# Editing a nanobody against the acetolactate synthase small subunit

On the small subunit of acetolactate synthase from Bacillota, this nanobody covers a helix, a loop and the strand that follows. Acidic side chains line the helix, leucine and valine form a hydrophobic patch beside them, and the loop and strand offer exposed backbone for hydrogen bonding. All structures and outcomes here are computed, so they are forecasts of binding rather than measurements.

Target sequence: MEKGRSLFRELLLVKVACDKTNRAAIREIVDIYRGKIISLSKTCMIVELTGASEKIDGFLDMLSCYDVLEVCRTGVTGISRDANTEVEDEE

Starting nanobody: QVQLQESGGGLVQPGGSLRLSCAASGFIFSILFERWYRQAPGEEREFVAFILSRSGKTNYADSVKGRFTISRDNGKNTLYLQMNSLKPEDTAVYFCVANSQYSPSSWGQGTQVTVSS

In silico complex, binder last:
């Protein structure tokens, strides 16, 4: 499956420790990457993120200095793109 | 489960070099990324360096950038931290940390690095 003719996506779930000093900074990163906070407590945040592998890698890089407690990454799934796309791809 | 064991710490003079090793065993193919952290007496743990398993992309704390290099030897399942131009401020216990699929982060026991004249 050629990369330029197919769309590839992965799902990431990540649990990161947070407190009042860093919660807003982590949330900003999640927002920039268009992820979803699917669980929040006073001590941790769980984020769901979908996208190409490069997006997932970039997100994990942005979290590198934070205390990542757990992580699950499904690996890629792909589907072929139509030759005449009517709607712009979502990143 | 991943088990981590650090080695290579010791006493070194300012300006010197050390290479830390972190041997990984267990379900090592599940590792998604690895990090080095350090902790000086009376201080909180501090991020030092990060490496992604998939791409090999690295990142560093500003305080060590240009002096330290994180790397991995996949044949030996060993993470390294090459530390050059060491300063007294680098004195700490250094920990390796692995984040694996479906598991809490795994931490080694740490190795002491002391930089003094």
């Amino acid at each position: 499956m050629e990369k330029g003719r197919s769309l590839f996506r992965e799902l990431l779930l990540v649990k990161v420790a947070c407190d009042k000093t860093n919660r807003a900074a982590i949330r900003e990163i999640v927002d920039i990457y268009r992820g979803k906070i699917i669980s929040l407590s006073k001590t941790c945040m769980i984020v769901e993120l979908t996208g190409a592998s490069e997006k997932i890698d970039g997100f994990l890089d942005m979290l590198s200095c934070y205390d990542v407690l757990e992580v699950c990454r499904t690996g890629v799934t792909g589907i072929s793109r139509d030759a005449n796309t009517e709607v712009e791809d979502e990143e | 489960q991943v088990q981590l064991q650090e080695s290579g710490g010791g006493l070194v003079q300012p300006g010197g070099s050390l290479r830390l090793s972190c041997a990984a065993s267990g379900f090592i193919f599940s590792i998604l990324f690895e990090r080095w952290y350090r902790q000086a007496p009376g201080e909180e743990r501090e991020f030092v360096a990060f490496i992604l398993s998939r791409s090999g992309k690295t990142n560093y704390a500003d305080s060590v950038k240009g002096r330290f290099t994180i790397s991995r030897d996949n044949g030996k399942n060993t993470l390294y931290l090459q530390m050059n131009s060491l300063k007294p401020e680098d004195t700490a216990v250094y920990f390796c940390v692995a984040n694996s699929q479906y598991s809490p982060s795994s931490w080694g026991q740490g190795t002491q690095v002391t930089v003094s004249s």

Numbering runs sequentially along each chain, not by an antibody scheme. Every edit is in the nanobody, and each variant is built on and compared with the parent, the best design so far.

## F33→S

The predicted effect of F33→S is negative. In the parent, this CDR1 phenylalanine rests against the target's L60, V68 and V71. Serine is small and polar, probably leaving that hydrophobic patch uncovered, and the variant has no reliable modelled pose. F33 stays.

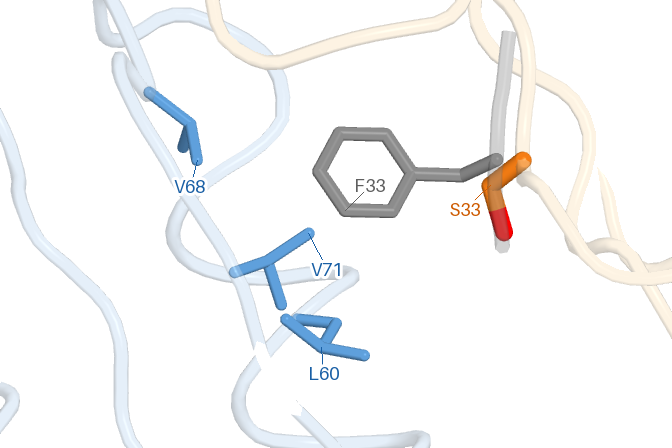
F33→S laid onto the parent's pose, with the old side chain gray, the new one orange and the target's L60, V68 and V71 blue. The close-ups each come from a single predicted structure, whose polar contacts are dashed; the text counts only contacts that most of the models share.

## S100→A

S100→A is expected to enhance affinity. This CDR3 position only grazes the target's V71 with either side chain, and the nanobody's Y37 loses its hydrogen bond to the backbone of target Y66. The contacts do not explain the gain. The variant becomes the parent.

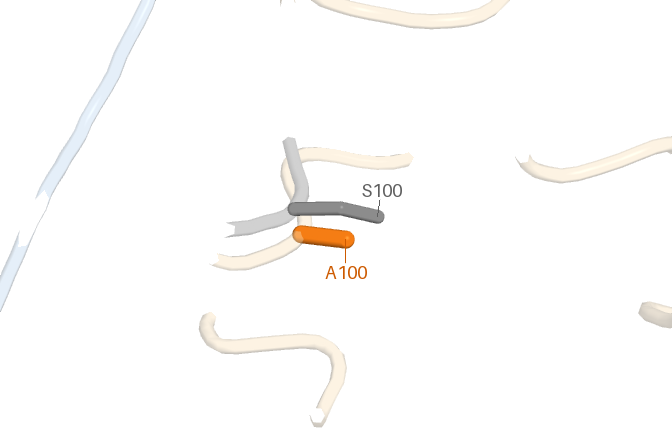
S100→A, with no target residue close enough to draw.

## F33→L

F33→L has a strongly negative predicted effect. Leucine is hydrophobic too, yet no dependable pose emerges. Spanning the target's L60, V68 and V71 seems to take the broad, flat ring of phenylalanine, which the parent keeps.

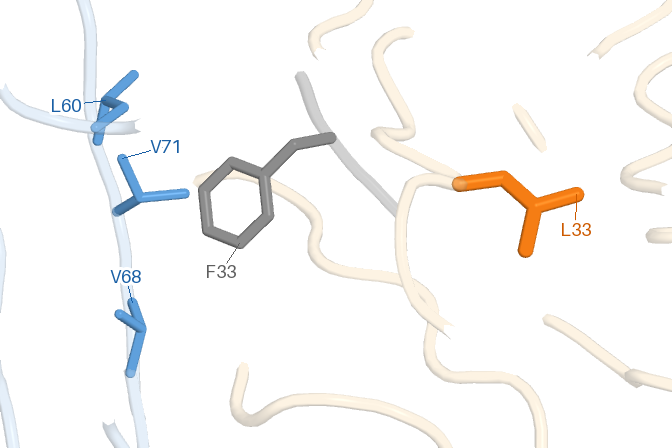
F33→L laid onto the parent's pose, beside target L60, V68 and V71.

## R54→S

R54→S leaves predicted affinity about the same. The CDR2 arginine touches the target's S53 and forms a salt bridge with its D57, but also sits near the like charge of its R73. Serine hydrogen-bonds to D57 instead. Losing an attraction and a repulsion together may roughly balance out. The edit is not kept.

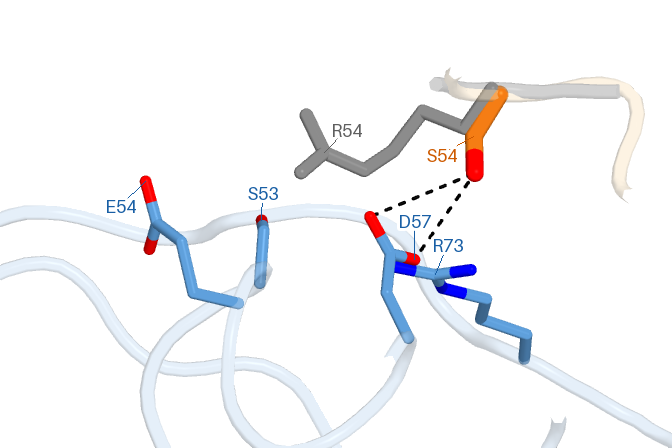
R54→S near target S53, E54, D57 and R73.

## F33→R + P104→G + S105→T

Together, F33→R + P104→G + S105→T are expected to reduce affinity sharply. The complex cannot be placed with confidence, so the new contacts are unknown. Arginine brings charge where F33 covered the hydrophobic patch. In CDR3, glycine may loosen the loop, and threonine adds branching where S105 pairs with the backbone of target L69. The earlier results make position 33 a suspect, but the edits cannot be separated, and all are dropped.

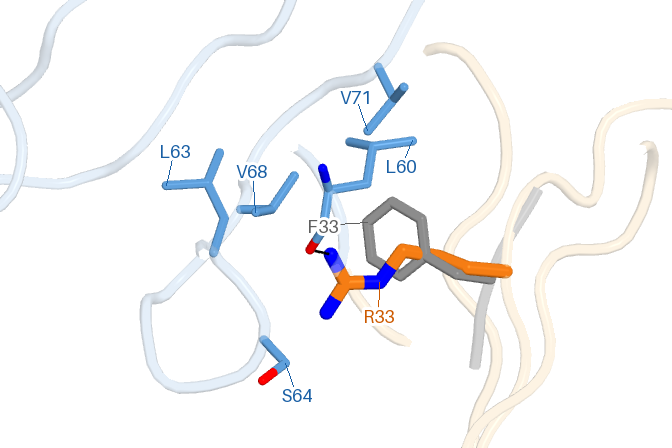
F33→R amid target L60, L63, S64, V68 and V71.

## P104→K

The predicted effect of P104→K is neutral. Proline skims the target's L69 and E70, while lysine lies against E70. Despite the opposite charges, no salt bridge appears, and the parent is unchanged.

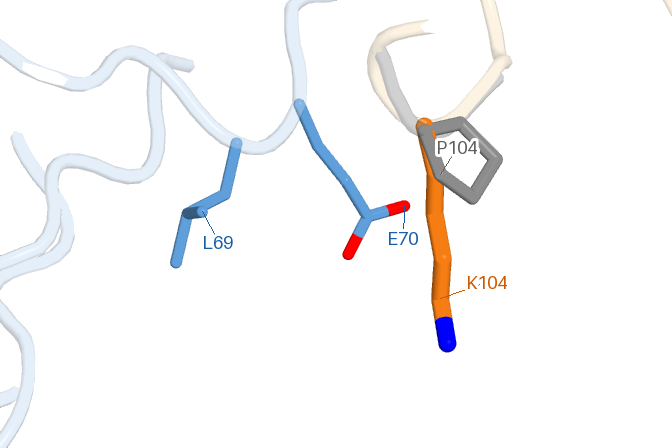
P104→K beside target L69 and E70.

## F50→R

F50→R is expected to reduce affinity greatly. The CDR2 phenylalanine lies along the target's helix, against L60, D61 and S64. Arginine could in principle pair with D61, but the variant settles into no trustworthy pose. A flexible, charged chain is probably a poor substitute for the ring's surface, so F50 remains.

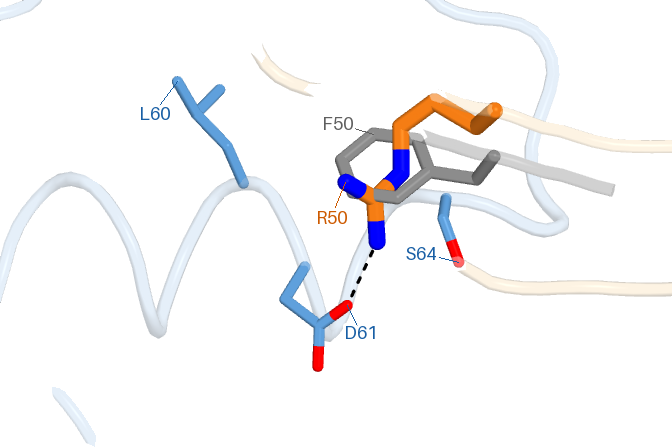
F50→R facing target L60, D61 and S64.

## I28→V + S55→D + Y102→S

For I28→V + S55→D + Y102→S, the predicted effect is positive. Position 28 in CDR1 has no lasting target contact before or after. In CDR2, a serine that brushed target D57 becomes an aspartate, putting two negative charges close together. In CDR3, S102 keeps the backbone hydrogen bond with target V71 but gives up tyrosine's contact with C72. None of this accounts for the gain, and no single edit can be credited. All three enter the parent.

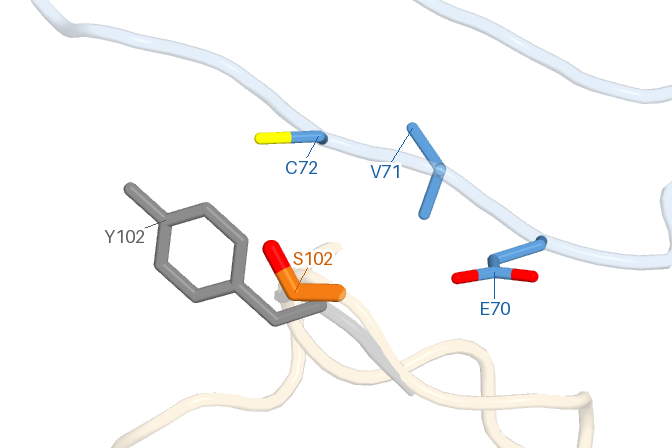
Y102→S alongside target E70, V71 and C72.

## N99→V

N99→V carries a large negative predicted effect. The CDR3 asparagine hydrogen-bonds to the backbone of target V68, which a valine side chain cannot do. Valine leans on target V71 instead, and the nanobody's S105 gains hydrogen bonds to the backbone of V68 and L69. These apparently fail to replace the asparagine's bond, and N99 is retained.

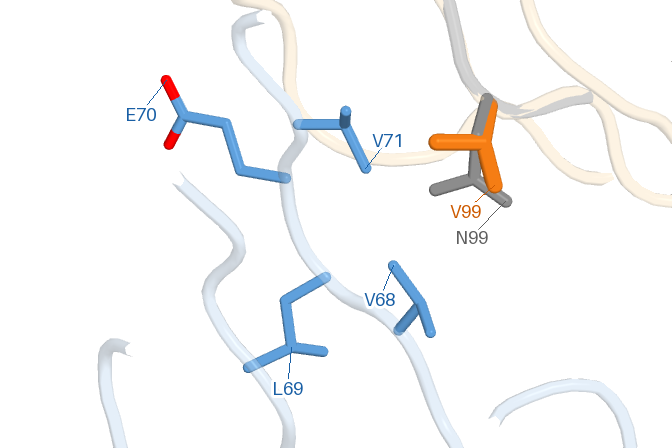
N99→V next to target V68, L69, E70 and V71.

## S103→A

Predicted affinity holds steady with S103→A. Both side chains make only glancing contact with the target's L69, E70 and V71, so this CDR3 hydroxyl seems to contribute little. The edit is set aside.

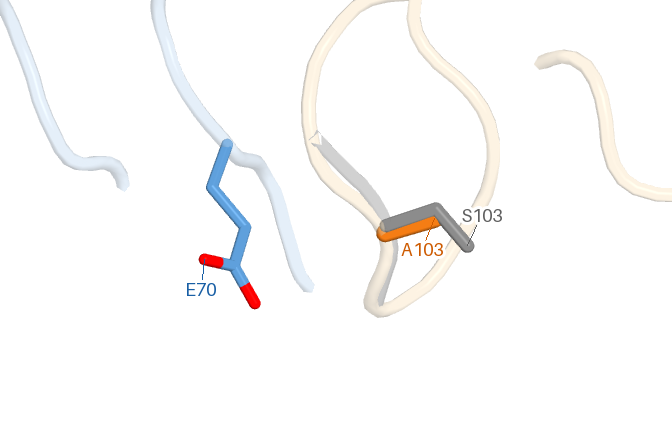
S103→A near target E70.

## Q101→N

Q101→N is expected to enhance affinity. Asparagine, one methylene shorter, preserves this CDR3 position's contact with target R73 and the hydrogen bond to its backbone, while losing contact with C72. A shorter chain may make the same bond with less flexibility to give up. This variant is the new parent.

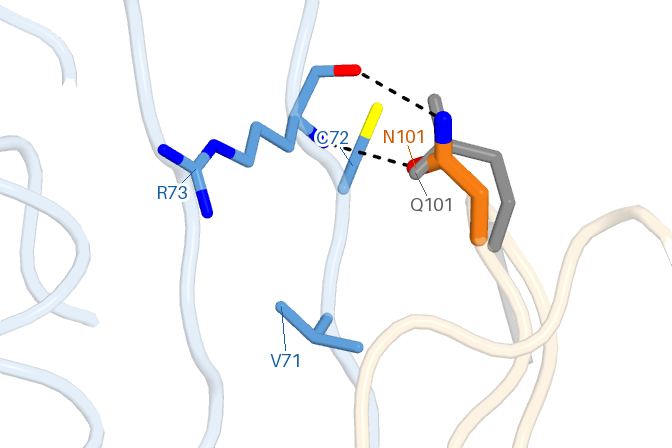
Q101→N by target V71, C72 and R73.

## S53→I

With S53→I, the predicted effect is negligible. Neither serine nor isoleucine at this CDR2 position holds a contact with the target, so the added hydrophobic bulk presumably has nothing to cover. The parent stands.

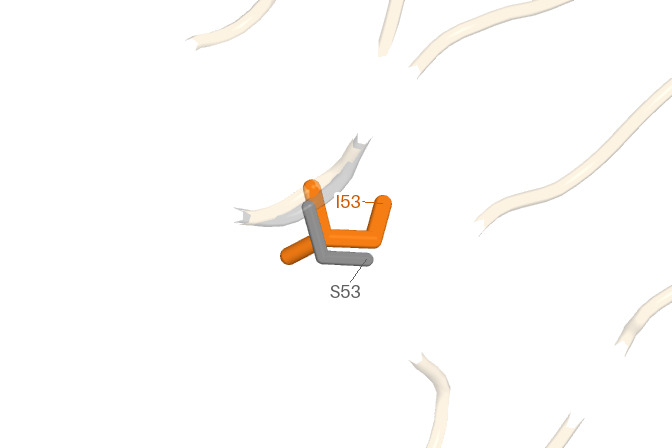
The nanobody's S53→I, with no target residue near enough to show.

## F29→S

F29→S is expected to make little difference to affinity. Unlike F33, this CDR1 phenylalanine makes no consistent target contact, and neither does its replacement. The value of a ring seems to depend on where it sits. The edit is not adopted.

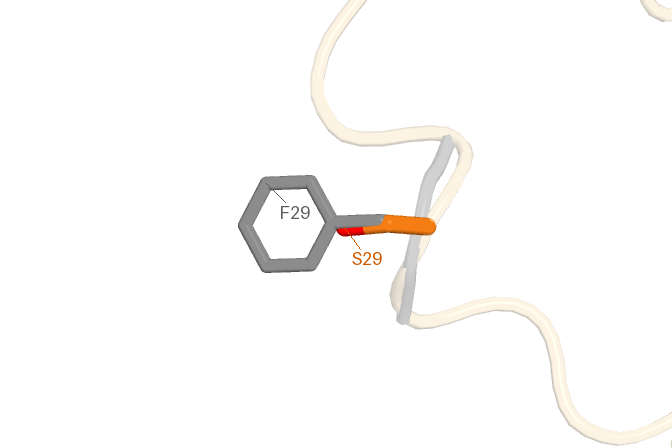
F29→S, with no target residue within drawing range.

## P104→R

P104→R is also neutral in its predicted effect. Like proline, arginine only brushes the target's L69 and E70. Neither positive side chain tried here finds a salt bridge with E70, and P104 stays.

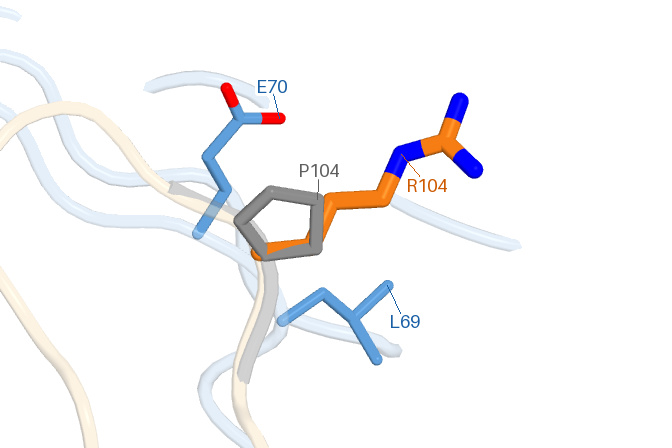
P104→R beside target L69 and E70.

## F50→I

A steep drop in affinity is expected from F50→I. Of the ring's contacts with target L60, D61 and S64, isoleucine keeps only S64. The nanobody's N59 also loses its hydrogen bond to S64, while its R54 gains contact with target S53. With arginine, this suggests that neither length nor hydrophobicity alone replaces the ring. The parent keeps F50.

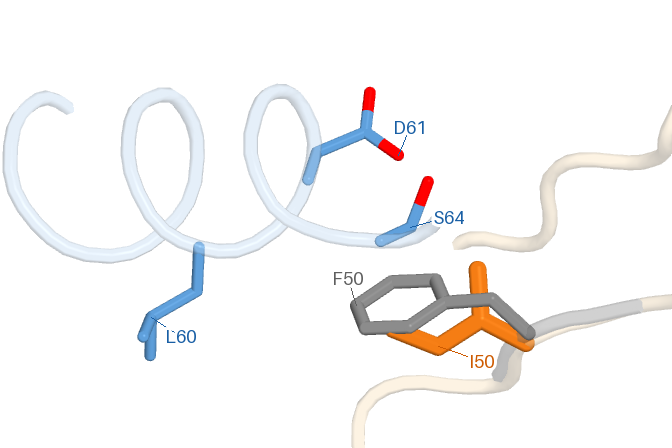
F50→I facing target L60, D61 and S64.

## N99→V

On the current parent, N99→V again has a strongly negative predicted effect. Valine once more trades the hydrogen bond to the backbone of target V68 for contact with V71. The nanobody's L32 gains contact with target R73, but its Y37 loses a bond to the Y66 backbone, its F50 leaves L60, and its N59 loses a bond to D61. The asparagine may help seat the wider interface, and it stays.

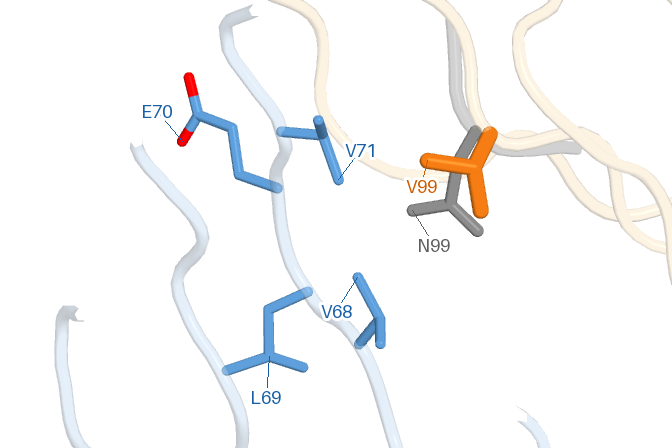
N99→V next to target V68, L69, E70 and V71.

## S53→D + R54→S + N101→Q

The combination S53→D + R54→S + N101→Q is expected to reduce affinity. The nanobody's position 53 remains out of contact. Its R54, which in this parent forms salt bridges with target E54 and D57, gives way to a serine that hydrogen-bonds to D57. Q101 keeps the bond to the R73 backbone but rests against target C72 rather than R73, which the nanobody's L32 now touches.

Undoing the favorable Q101→N is a plausible cause, as is shifting CDR2 toward negative charge opposite an acidic helix. The variant separates neither possibility, and none of its edits is kept.

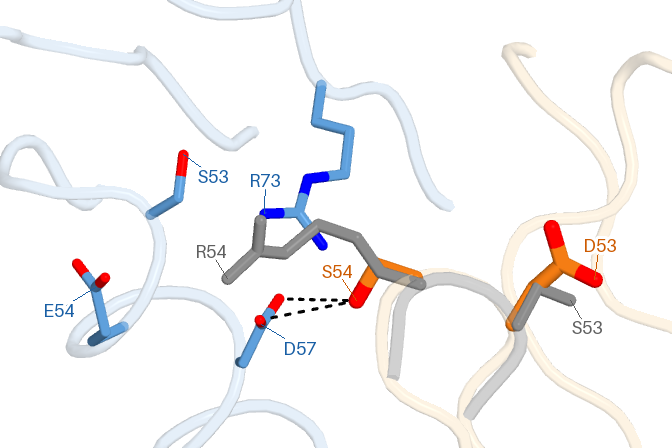
The nanobody's R54→S + S53→D near target S53, E54, D57 and R73.

## S102→G

S102→G brings no appreciable change in predicted affinity. The hydrogen bond with target V71 runs from backbone to backbone, so it survives without a side chain. S102 remains.

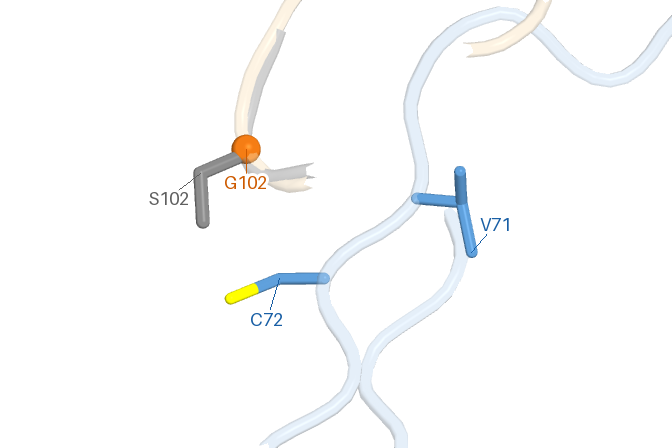
S102→G alongside target V71 and C72.

## S102→Y

Restoring tyrosine with S102→Y is expected to leave affinity much as it is. The backbone bond with target V71 persists, the ring meets C72 and R73, and the nanobody's P104 moves against target E70. These extra contacts bring no clear benefit, which also hints that Y102→S alone did not drive the earlier gain. The parent is retained.

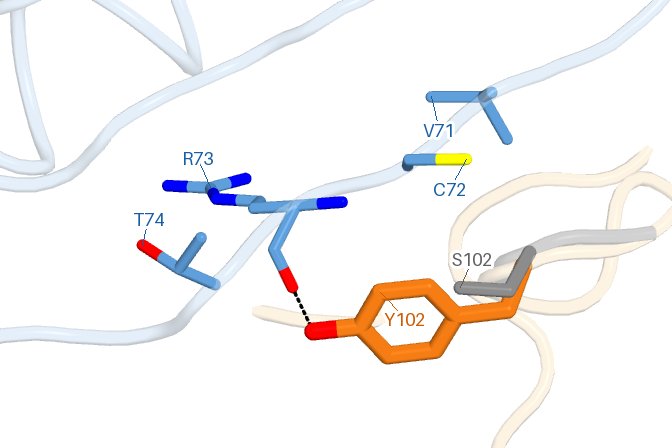
S102→Y alongside target V71, C72, R73 and T74.

## The resulting design

The best design carries I28→V + S55→D + S100→A + Q101→N + Y102→S. Its predicted binding is far better than that of the starting nanobody, though the modelled interface is only moderately confident.

Final sequence: QVQLQESGGGLVQPGGSLRLSCAASGFVFSILFERWYRQAPGEEREFVAFILSRDGKTNYADSVKGRFTISRDNGKNTLYLQMNSLKPEDTAVYFCVANANSSPSSWGQGTQVTVSS

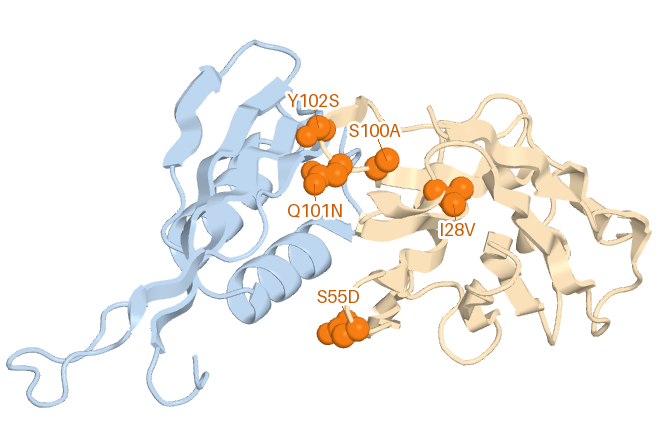
The whole final complex, with the target pale blue, the nanobody pale orange and side chains that differ from the start as orange spheres.

## What this target wants from a binder

The predictions favor two aromatic rings at the center: the nanobody's F33 over target L60, V68 and V71, and its F50 against L60, D61 and S64. Every replacement tried at either position lowers predicted affinity, even the hydrophobic ones.

Along the loop and strand, they favor hydrogen bonds to the target's backbone. Short amides suit this role, with the nanobody's N99 reaching V68 and its N101 reaching R73. Its positions 102 and 105 pair through their own backbone with target V71 and L69, and 102 accepts glycine, serine or tyrosine. Alanine is preferred to serine at 100, for reasons the contacts leave open.

The nanobody's R54, K57 and N59 meet the acidic helix, its R35 and Y37 bond to the loop's backbone, and its F47 rests on target S64 and C65. Of these, only R54 is varied, and serine alone is tolerated there in an early parent. The single edits at nanobody positions 29, 53, 103 and 104 change little. Above all, the predictions argue against giving up either central ring or trading N99's hydrogen bond for a hydrophobic contact.